# A minibinder against a Bacteroidota HD phosphohydrolase

The starting design is a three-helix minibinder of 69 residues, set against a metal-dependent HD superfamily phosphohydrolase from Bacteroidota. All structures and binding effects described here are computed, not measured.

Target sequence: MIKQKFLNLIRKYSSNEDYNLECWIEIEDNYLSKSRHYHNLEHLDNMISELSKIQSEVNDLDCLLFAIYYHDIIYKPTKSDNEHQSALRFENRIAKTSFNKLSKCIAQIEATKEHKLSDDNDTNILLDLDLSVLGKSTEEYKKYSENIRKEYRIYPDFMYKKGRKKVLKSILELDSIYKTDYFKQLYEKQAKKNLTLELNQFLKAKPK

Starting binder: MSNQIRIAIKEYITGEDISKIPEKKATPEQVHADNLLHVAFIKRRLAETDDEEEIDYDLDSLELVQNAL

Structure prediction before any mutation:
């Protein structure tokens, strides 16, 4: 399903079917990496599924879809510029097509690094899609959290817990986790519950 | 979201303030000791793995932490 959706998208801008398939194979191969316990094809599928519920709110759906498919195509846990490299890979591949909103899509992909409120509503939708897992059931949130731990397996527990705790606190200190009214209404309360429960687990655990 | 975890941990290892999120700061001596423990942890992982993707991941991480010592 997500394969066919990508092919239908790129076909609007490229009649070279061999090239279109090469782009998909590259996306698939990167998101199927053995080390990607969370940032994988299931993550893409979730974002596209969530997007389908609010497509009418999107100003430029094709641009947003390209941003979703490419935003984590480069993902190395030890690098600090994954989002920039993902945007460059998007540009390299899609500049060879007739798609003409390259700068906008690049900016959307790069915005996934820090998740700051944007003047572009489509960017805010992308950022909320990327965080939609936080507002899922407590069981689904726990699975997400466990998968993130596995992606950060290079760090011993004391380092991982320090970084994770800092992130949980920073998100809970925001006035709102989500930027758009739709995601605030749907997920804000449950996301705060999930993050608070995880943070409390760190406060109950004794330091080693 | 997970990218912020990576940034927070890398900031701790390197001493760079990337996130600007307030927290209690470890002393330079504490950071150095923690980095020595991290190096030992990665070296143990390397001794126990023959998976090429894990080896590449561990070597990249080891270089980062060793450069921070």
């Amino acid at each position: 399903m997500i394969k066919q959706k990508f092919l239908n998208l790129i076909r609007k801008y490229s009649s070279n079917e061999d090239y279109n398939l090469e782009c998909w194979i590259e996306i698939e191969d990167n998101y199927l990496s053995k080390s990607r316990h969370y940032h994988n094809l299931e993550h893409l599928d979730n974002m596209i599924s969530e997007l389908s519920k609010i497509q009418s709110e999107v100003n430029d759906l094709d641009c947003l879809l390209f941003a979703i498919y490419y935003h984590d195509i480069i993902y190395k846990p030890t690098k600090s510029d994954n989002e920039h490299q993902s945007a460059l890979r998007f540009e390299n591949r899609i500049a060879k097509t007739s798609f003409n909103k390259l700068s906008k899509c690049i900016a959307q992909i790069e915005a996934t690094k820090e998740h700051k409120l944007s003047d572009d509503n489509d960017t805010n939708i992308l950022l909320d899609l990327d965080l939609s897992v936080l507002g899922k059931s407590t069981e689904e949130y726990k699975k997400y959290s466990e998968n993130i731990r596995k992606e950060y397996r290079i760090y011993p527990d004391f380092m991982y817990k320090k970084g994770r705790k800092k992130v949980l606190k920073s998100i809970l200190e925001l006035d709102s986790i989500y930027k758009t009214d739709y995601f605030k209404q749907l997920y804000e309360k449950q996301a705060k519950k999930n993050l608070t429960l995880e943070l409390n687990q760190f406060l109950k655990a004794k330091p080693k | 979201m997970s990218n912020q975890i990576r940034i927070a941990i890398k900031e701790y290892i390197t001493g760079e303030d990337i996130s600007k999120i307030p927290e209690k700061k470890a002393t330079p001596e504490q950071v150095h000791a923690d980095n020595l423990l991290h190096v030992a942890f990665i070296k143990r992982r390397l001794a126990e793995t023959d998976d090429e993707e894990e080896i590449d991941y561990d070597l990249d991480s080891l270089e980062l932490v060793q450069n921070a010592l």

Helix 1 lays Ile5, Ala8, Ile9 and Tyr12 along the target's Tyr152 to Val167 segment, while Arg6 reaches the loop around target Pro77. Helix 2 covers target Ile154, Tyr155 and Pro156 with His38 and Phe41. On helix 3, Tyr57 spans target Pro77 and Ile154.

Residues belong to the binder unless identified as the target's. Each variant is made from, and compared with, the working design, meaning the best one so far.

## The first loop and helices 2 and 3

The first variant combines Tyr12Val and Ile21Leu. Predicted affinity is essentially unchanged, so the starting design stays. Val12 still rests on target Met159 and Lys162, but has no hydroxyl to hydrogen bond with the lysine. Leu21 keeps the contact with target Ser170 and adds target Lys166. The two effects may be small or may cancel.

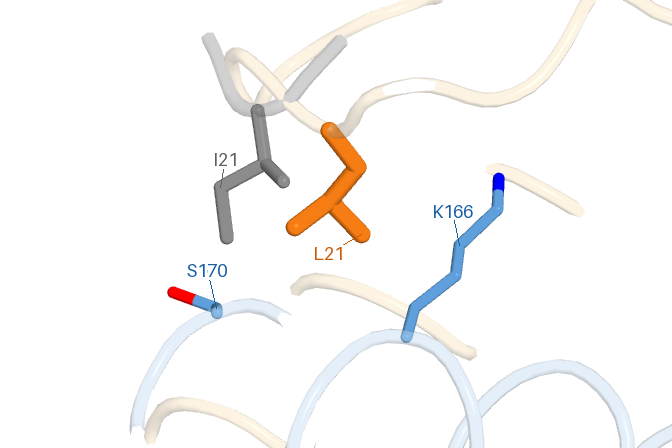
Ile21Leu beside target Lys166 and Ser170, with the old side chain gray, the new one orange and target residues blue. Throughout, dashed lines are the polar contacts of just the one model drawn; a bond that most other predictions lack is treated as absent in the text.

Ile42Tyr with Asp60His comes out behind in the prediction and is dropped. Ile42 lies against target Ile154, while Asp60 only grazes target Thr78. Tyrosine may be too bulky here, but the variant cannot be placed reliably on the target, so its contacts offer no explanation.

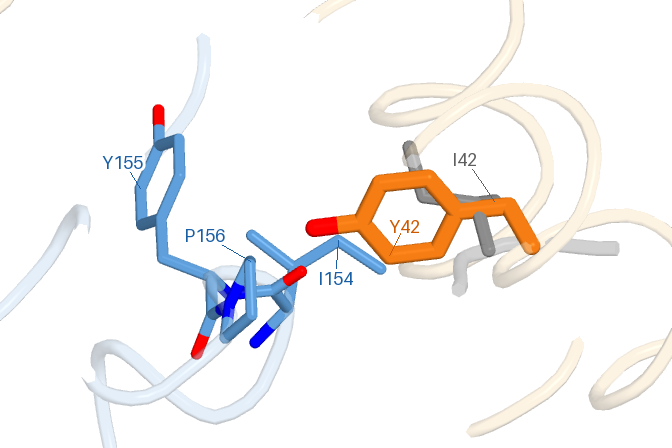
Ile42Tyr, overlaid on the earlier design's pose, near target Ile154, Tyr155 and Pro156.

Tyr57Arg and Ser61Thr together leave the prediction level and are not kept. Arg57 preserves the tyrosine's packing against target Pro77, Thr78 and Ile154 and hydrogen bonds to target Ser35. Position 61 shifts from target Ile154 to Tyr155. Arginine's long side chain seems able to cover much of the same surface as the ring.

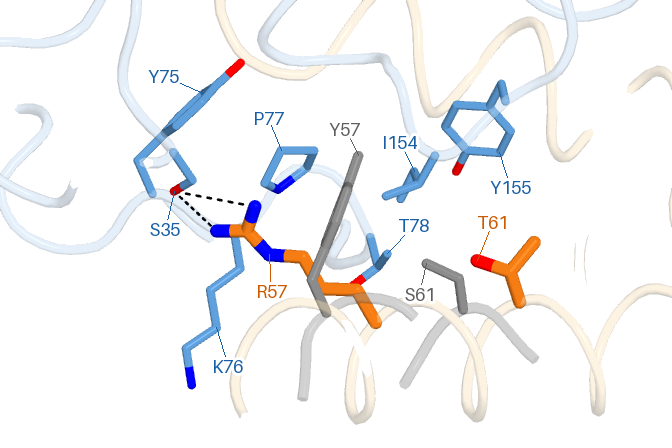
Tyr57Arg and Ser61Thr among target Ser35, Pro77, Thr78, Ile154 and Tyr155.

The pairing of Ile21Asp with Asp60Thr is expected to enhance affinity and becomes the working design. Direct contacts do not show why: Asp21 gives up target Ser170 without finding a stable partner, and Thr60 still only brushes target Thr78. One possibility is that a more negative first loop suits the target's nearby lysines.

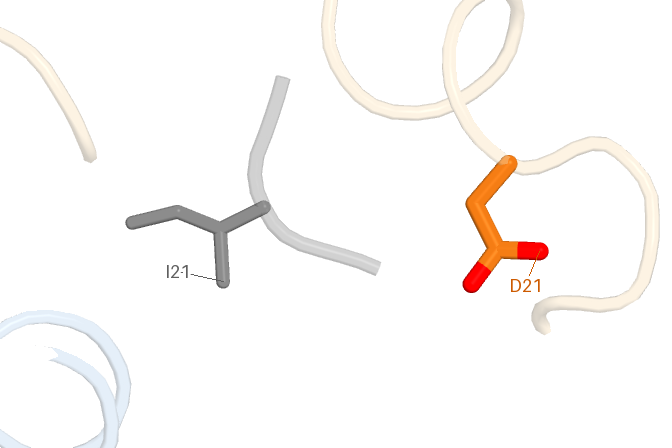
Ile21Asp, with the old binder overlaid on the new pose and no target residue near enough to draw.

## Helix 1

Ala8Leu plus Glu11Phe is expected to reduce affinity and is set aside. Leu8 adds target Val167 to alanine's contacts with target Gly163 and Lys166. Phe11 loses the glutamate's salt bridge to that lysine and gains no lasting contact. The lost charge pair is a plausible cause, although crowding at position 8 could contribute.

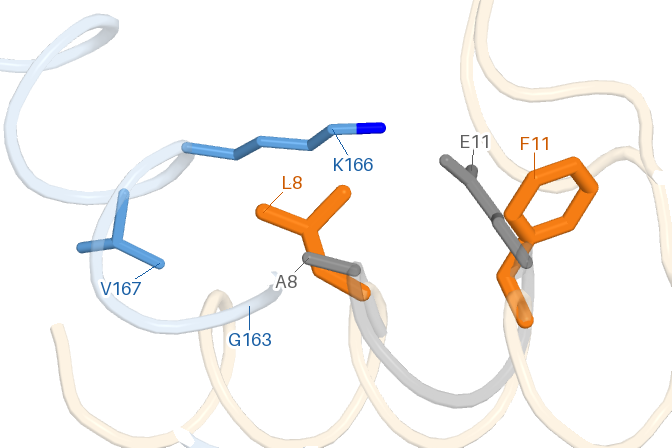
Ala8Leu and Glu11Phe opposite target Gly163, Lys166 and Val167.

With Gln4Met and Gln30Glu, the binder falls behind in the prediction, and neither is kept. Met4 still touches target Val167 but cannot make glutamine's hydrogen bond to the backbone of target Lys113. Position 30 has no stable target contact in either form, which points toward the missing bond without isolating it.

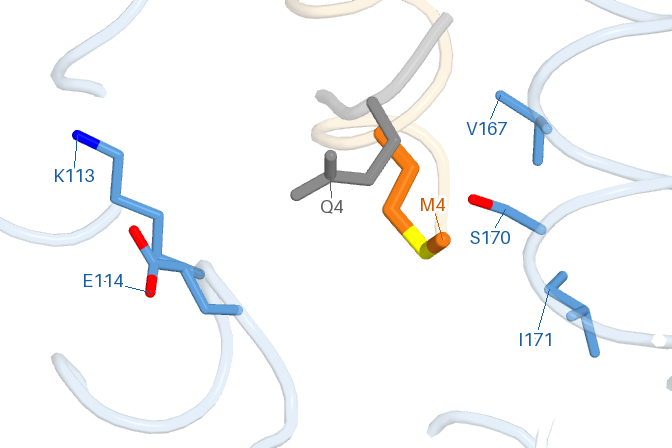
Gln4Met near target Lys113, Glu114 and Val167.

The single replacement Arg6Phe comes out far ahead in the prediction and is carried forward. Arginine lies along target Pro77, Thr78, Lys79 and Ser80, touches target Tyr152 and hydrogen bonds to the backbone of target Lys79. Phenylalanine retains only the packing along the loop. A rigid, nonpolar ring probably covers this surface at less cost than a flexible, charged chain that must shed water.

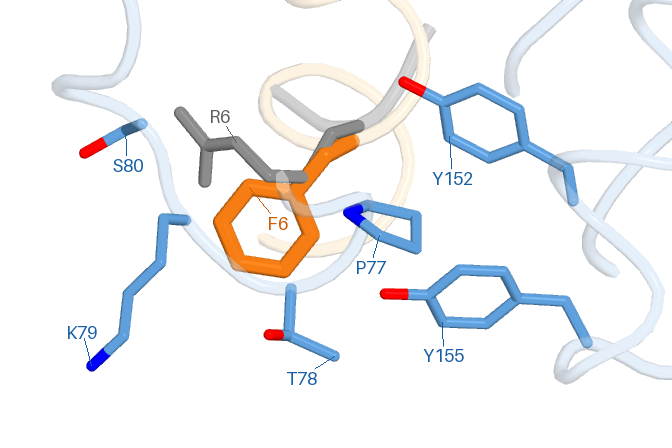
Arg6Phe beside target Pro77, Thr78, Lys79 and Ser80.

## Helix 2, the N-terminus and the loops

His38Ile with Asp51Tyr is expected to reduce affinity sharply and is discarded. His38 sits against target Tyr155, Pro156 and Met159, whereas isoleucine trades target Tyr155 for target Phe158. Tyr51 loses the aspartate's salt bridge to target Lys34. A branched side chain may fit poorly where the flat histidine ring lies, but either replacement could be responsible.

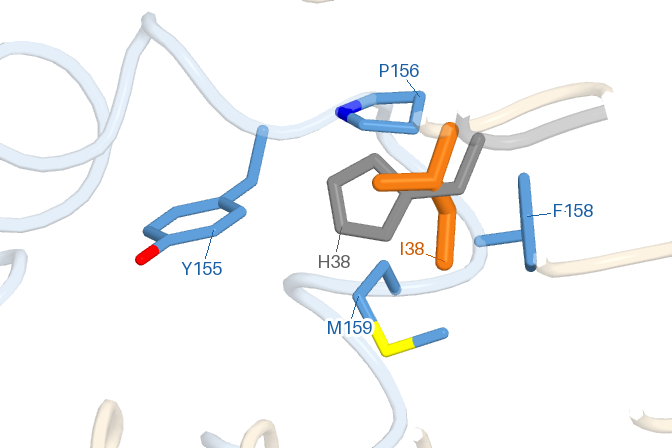
His38Ile among target Tyr155, Pro156, Phe158 and Met159.

Ser2Val makes no appreciable difference to predicted affinity, so serine stays. A backbone hydrogen bond to target Tyr152 gives way to packing against target His39 and Ile148, apparently an even exchange.

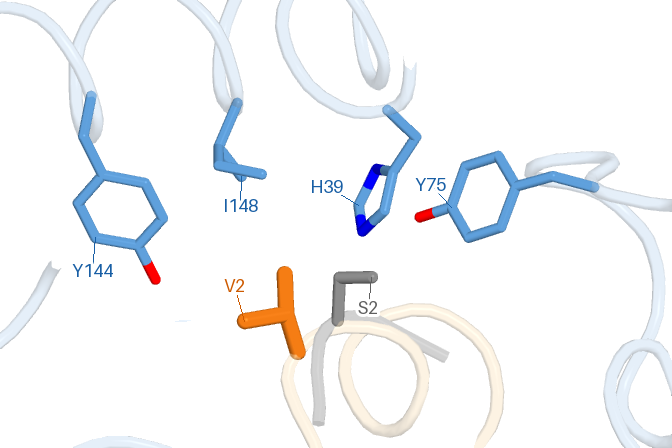
Ser2Val near target His39, Tyr75, Tyr144 and Ile148.

Introducing Ile18Asp and Lys24Asp puts the variant ahead in the prediction, and both join the working design. Neither original residue has a stable target partner. Asp18 now forms a salt bridge with target Lys166, and Asp24 with target Lys165 and Lys169. Asp21 also engages target Lys169. The acidic loop appears to complement this basic patch, and the gain comes despite loss of the bridge from Asp51 to target Lys34.

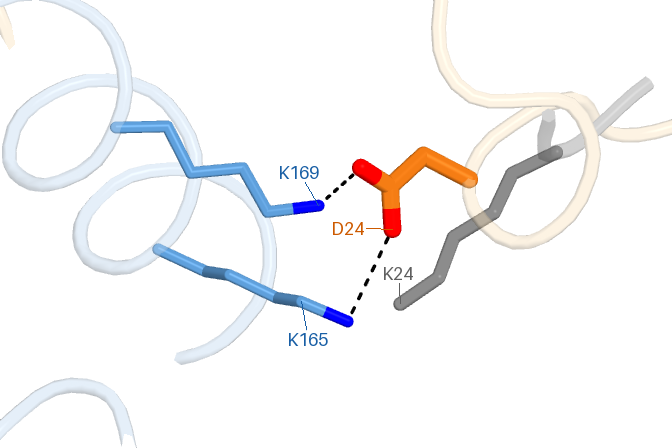
Lys24Asp facing target Lys165 and Lys169.

## Helix 3 and the interface rim

Glu53Ala ties with the working design in the prediction and is not adopted. Alanine gives up the hydrogen bond to target Ser35, while Asp51 regains target Lys34. The hydrogen bond seems either minor or readily compensated.

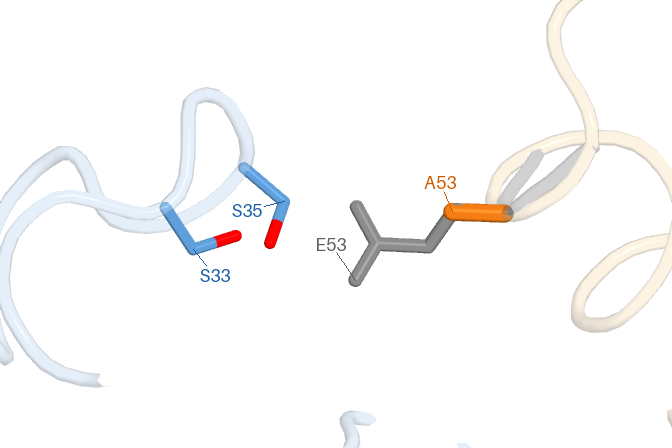
Glu53Ala near target Ser33 and Ser35.

A variant carrying Asp21Gln and Glu54Thr comes out behind in the prediction and is dropped. Gln21 loses the salt bridge to target Lys169, and Thr54 makes a hydrogen bond in place of the salt bridge to target Arg153. New hydrogen bonds from Arg45 to the target backbone apparently fail to compensate, suggesting that at least one of the two charges matters.

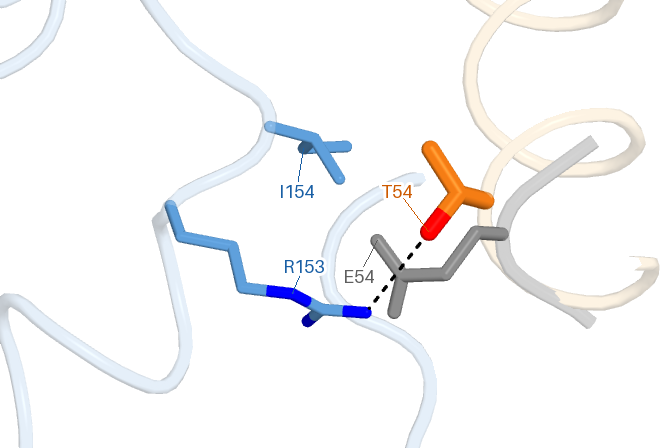
Glu54Thr beside target Arg153 and Ile154.

After Asp18Thr, expected affinity is about the same, and aspartate is retained. Threonine hydrogen bonds to target Lys166 instead of forming a salt bridge. A neutral polar group may suffice because other acidic binder residues lie near this lysine.

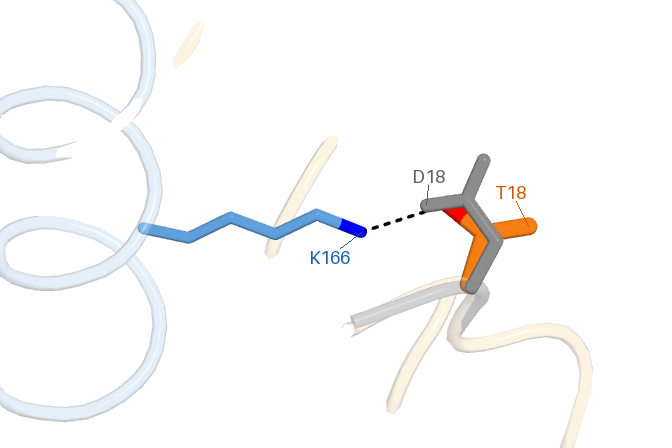
Asp18Thr next to target Lys166.

Combining Arg45Met with Tyr57Asn is expected to reduce affinity, so the working design stands. Met45 keeps the contact with target Ile154 and rests against target Arg153 without arginine's like charge, which ought to help. Asn57, however, only skims target Lys76, Pro77 and Thr78 and loses target Ile154, all of which tyrosine covers. The lost packing is the likelier cause.

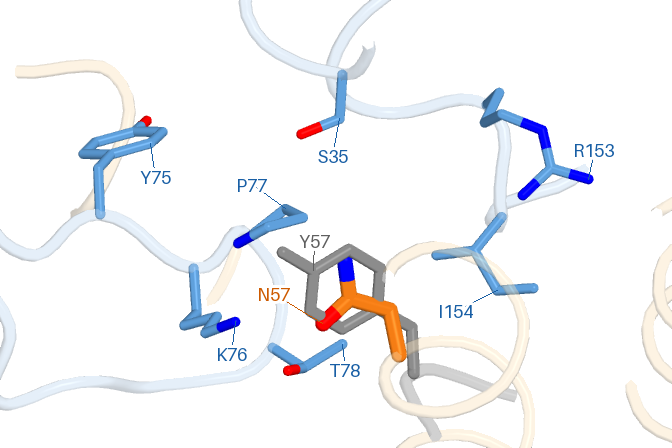
Tyr57Asn near target Lys76, Pro77, Thr78 and Ile154.

Thr60Asp, which restores the starting residue, leaves predicted affinity unchanged and is not taken up. Aspartate keeps threonine's contact with target Thr78, adding a hydrogen bond to it and a salt bridge to target Lys79. These may only repay the cost of shedding water. The tie hints that Ile21Asp drives the earlier paired gain, although the surrounding sequence now differs.

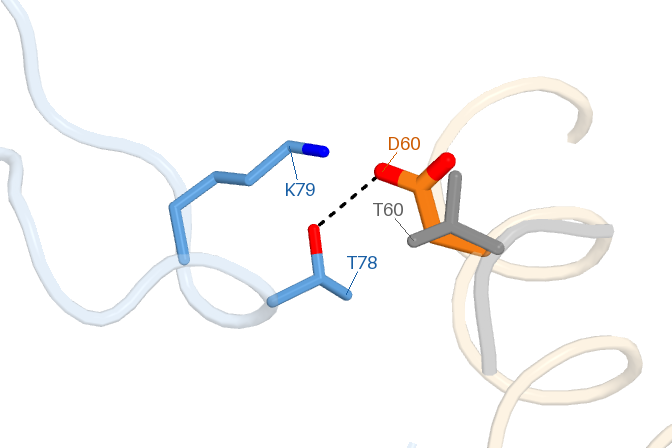
Thr60Asp beside target Thr78 and Lys79.

## The whole interface

The best design overall carries Arg6Phe, Ile18Asp, Ile21Asp, Lys24Asp and Asp60Thr. It comes out far ahead of the start in the prediction, with a confidently modelled interface.

Final binder: MSNQIFIAIKEYITGEDDSKDPEDKATPEQVHADNLLHVAFIKRRLAETDDEEEIDYDLTSLELVQNAL

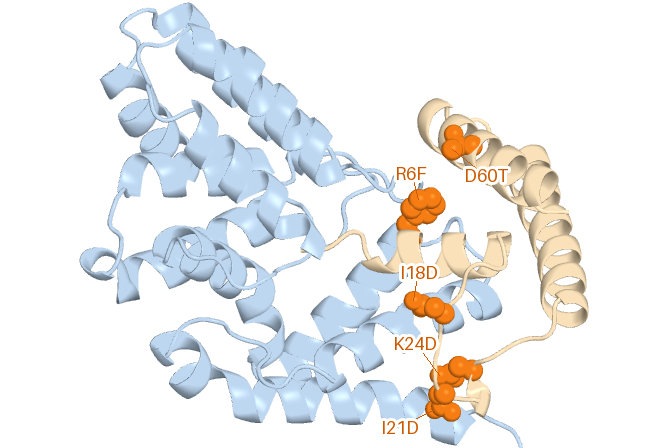
The final complex, with the target pale blue, the binder pale orange and side chains that differ from the start as orange spheres.

The predictions favor a packed core with an acidic rim. The clearest preference is for phenylalanine over arginine at position 6, against the target's Pro77 to Ser80 loop. Ile5, Ile9 and Phe41 also line the core, though they are untested. Paired replacements suggest keeping histidine at 38, a hydrogen-bonding glutamine at 4, a small residue at 8 and a large one, tyrosine or arginine, at 57.

At the rim, the predictions favor acidic residues at 11, 21 and 24, facing target Lys165, Lys166 and Lys169, and at 54, facing target Arg153, although none is tested alone. Position 18 accepts aspartate or threonine, and positions 2, 53 and 60 tolerate the alternatives tried. The changes to avoid appear to be stripping negative charge from the rim, shortening residue 57, placing a branched residue at 38 and, less certainly, adding bulk at 42.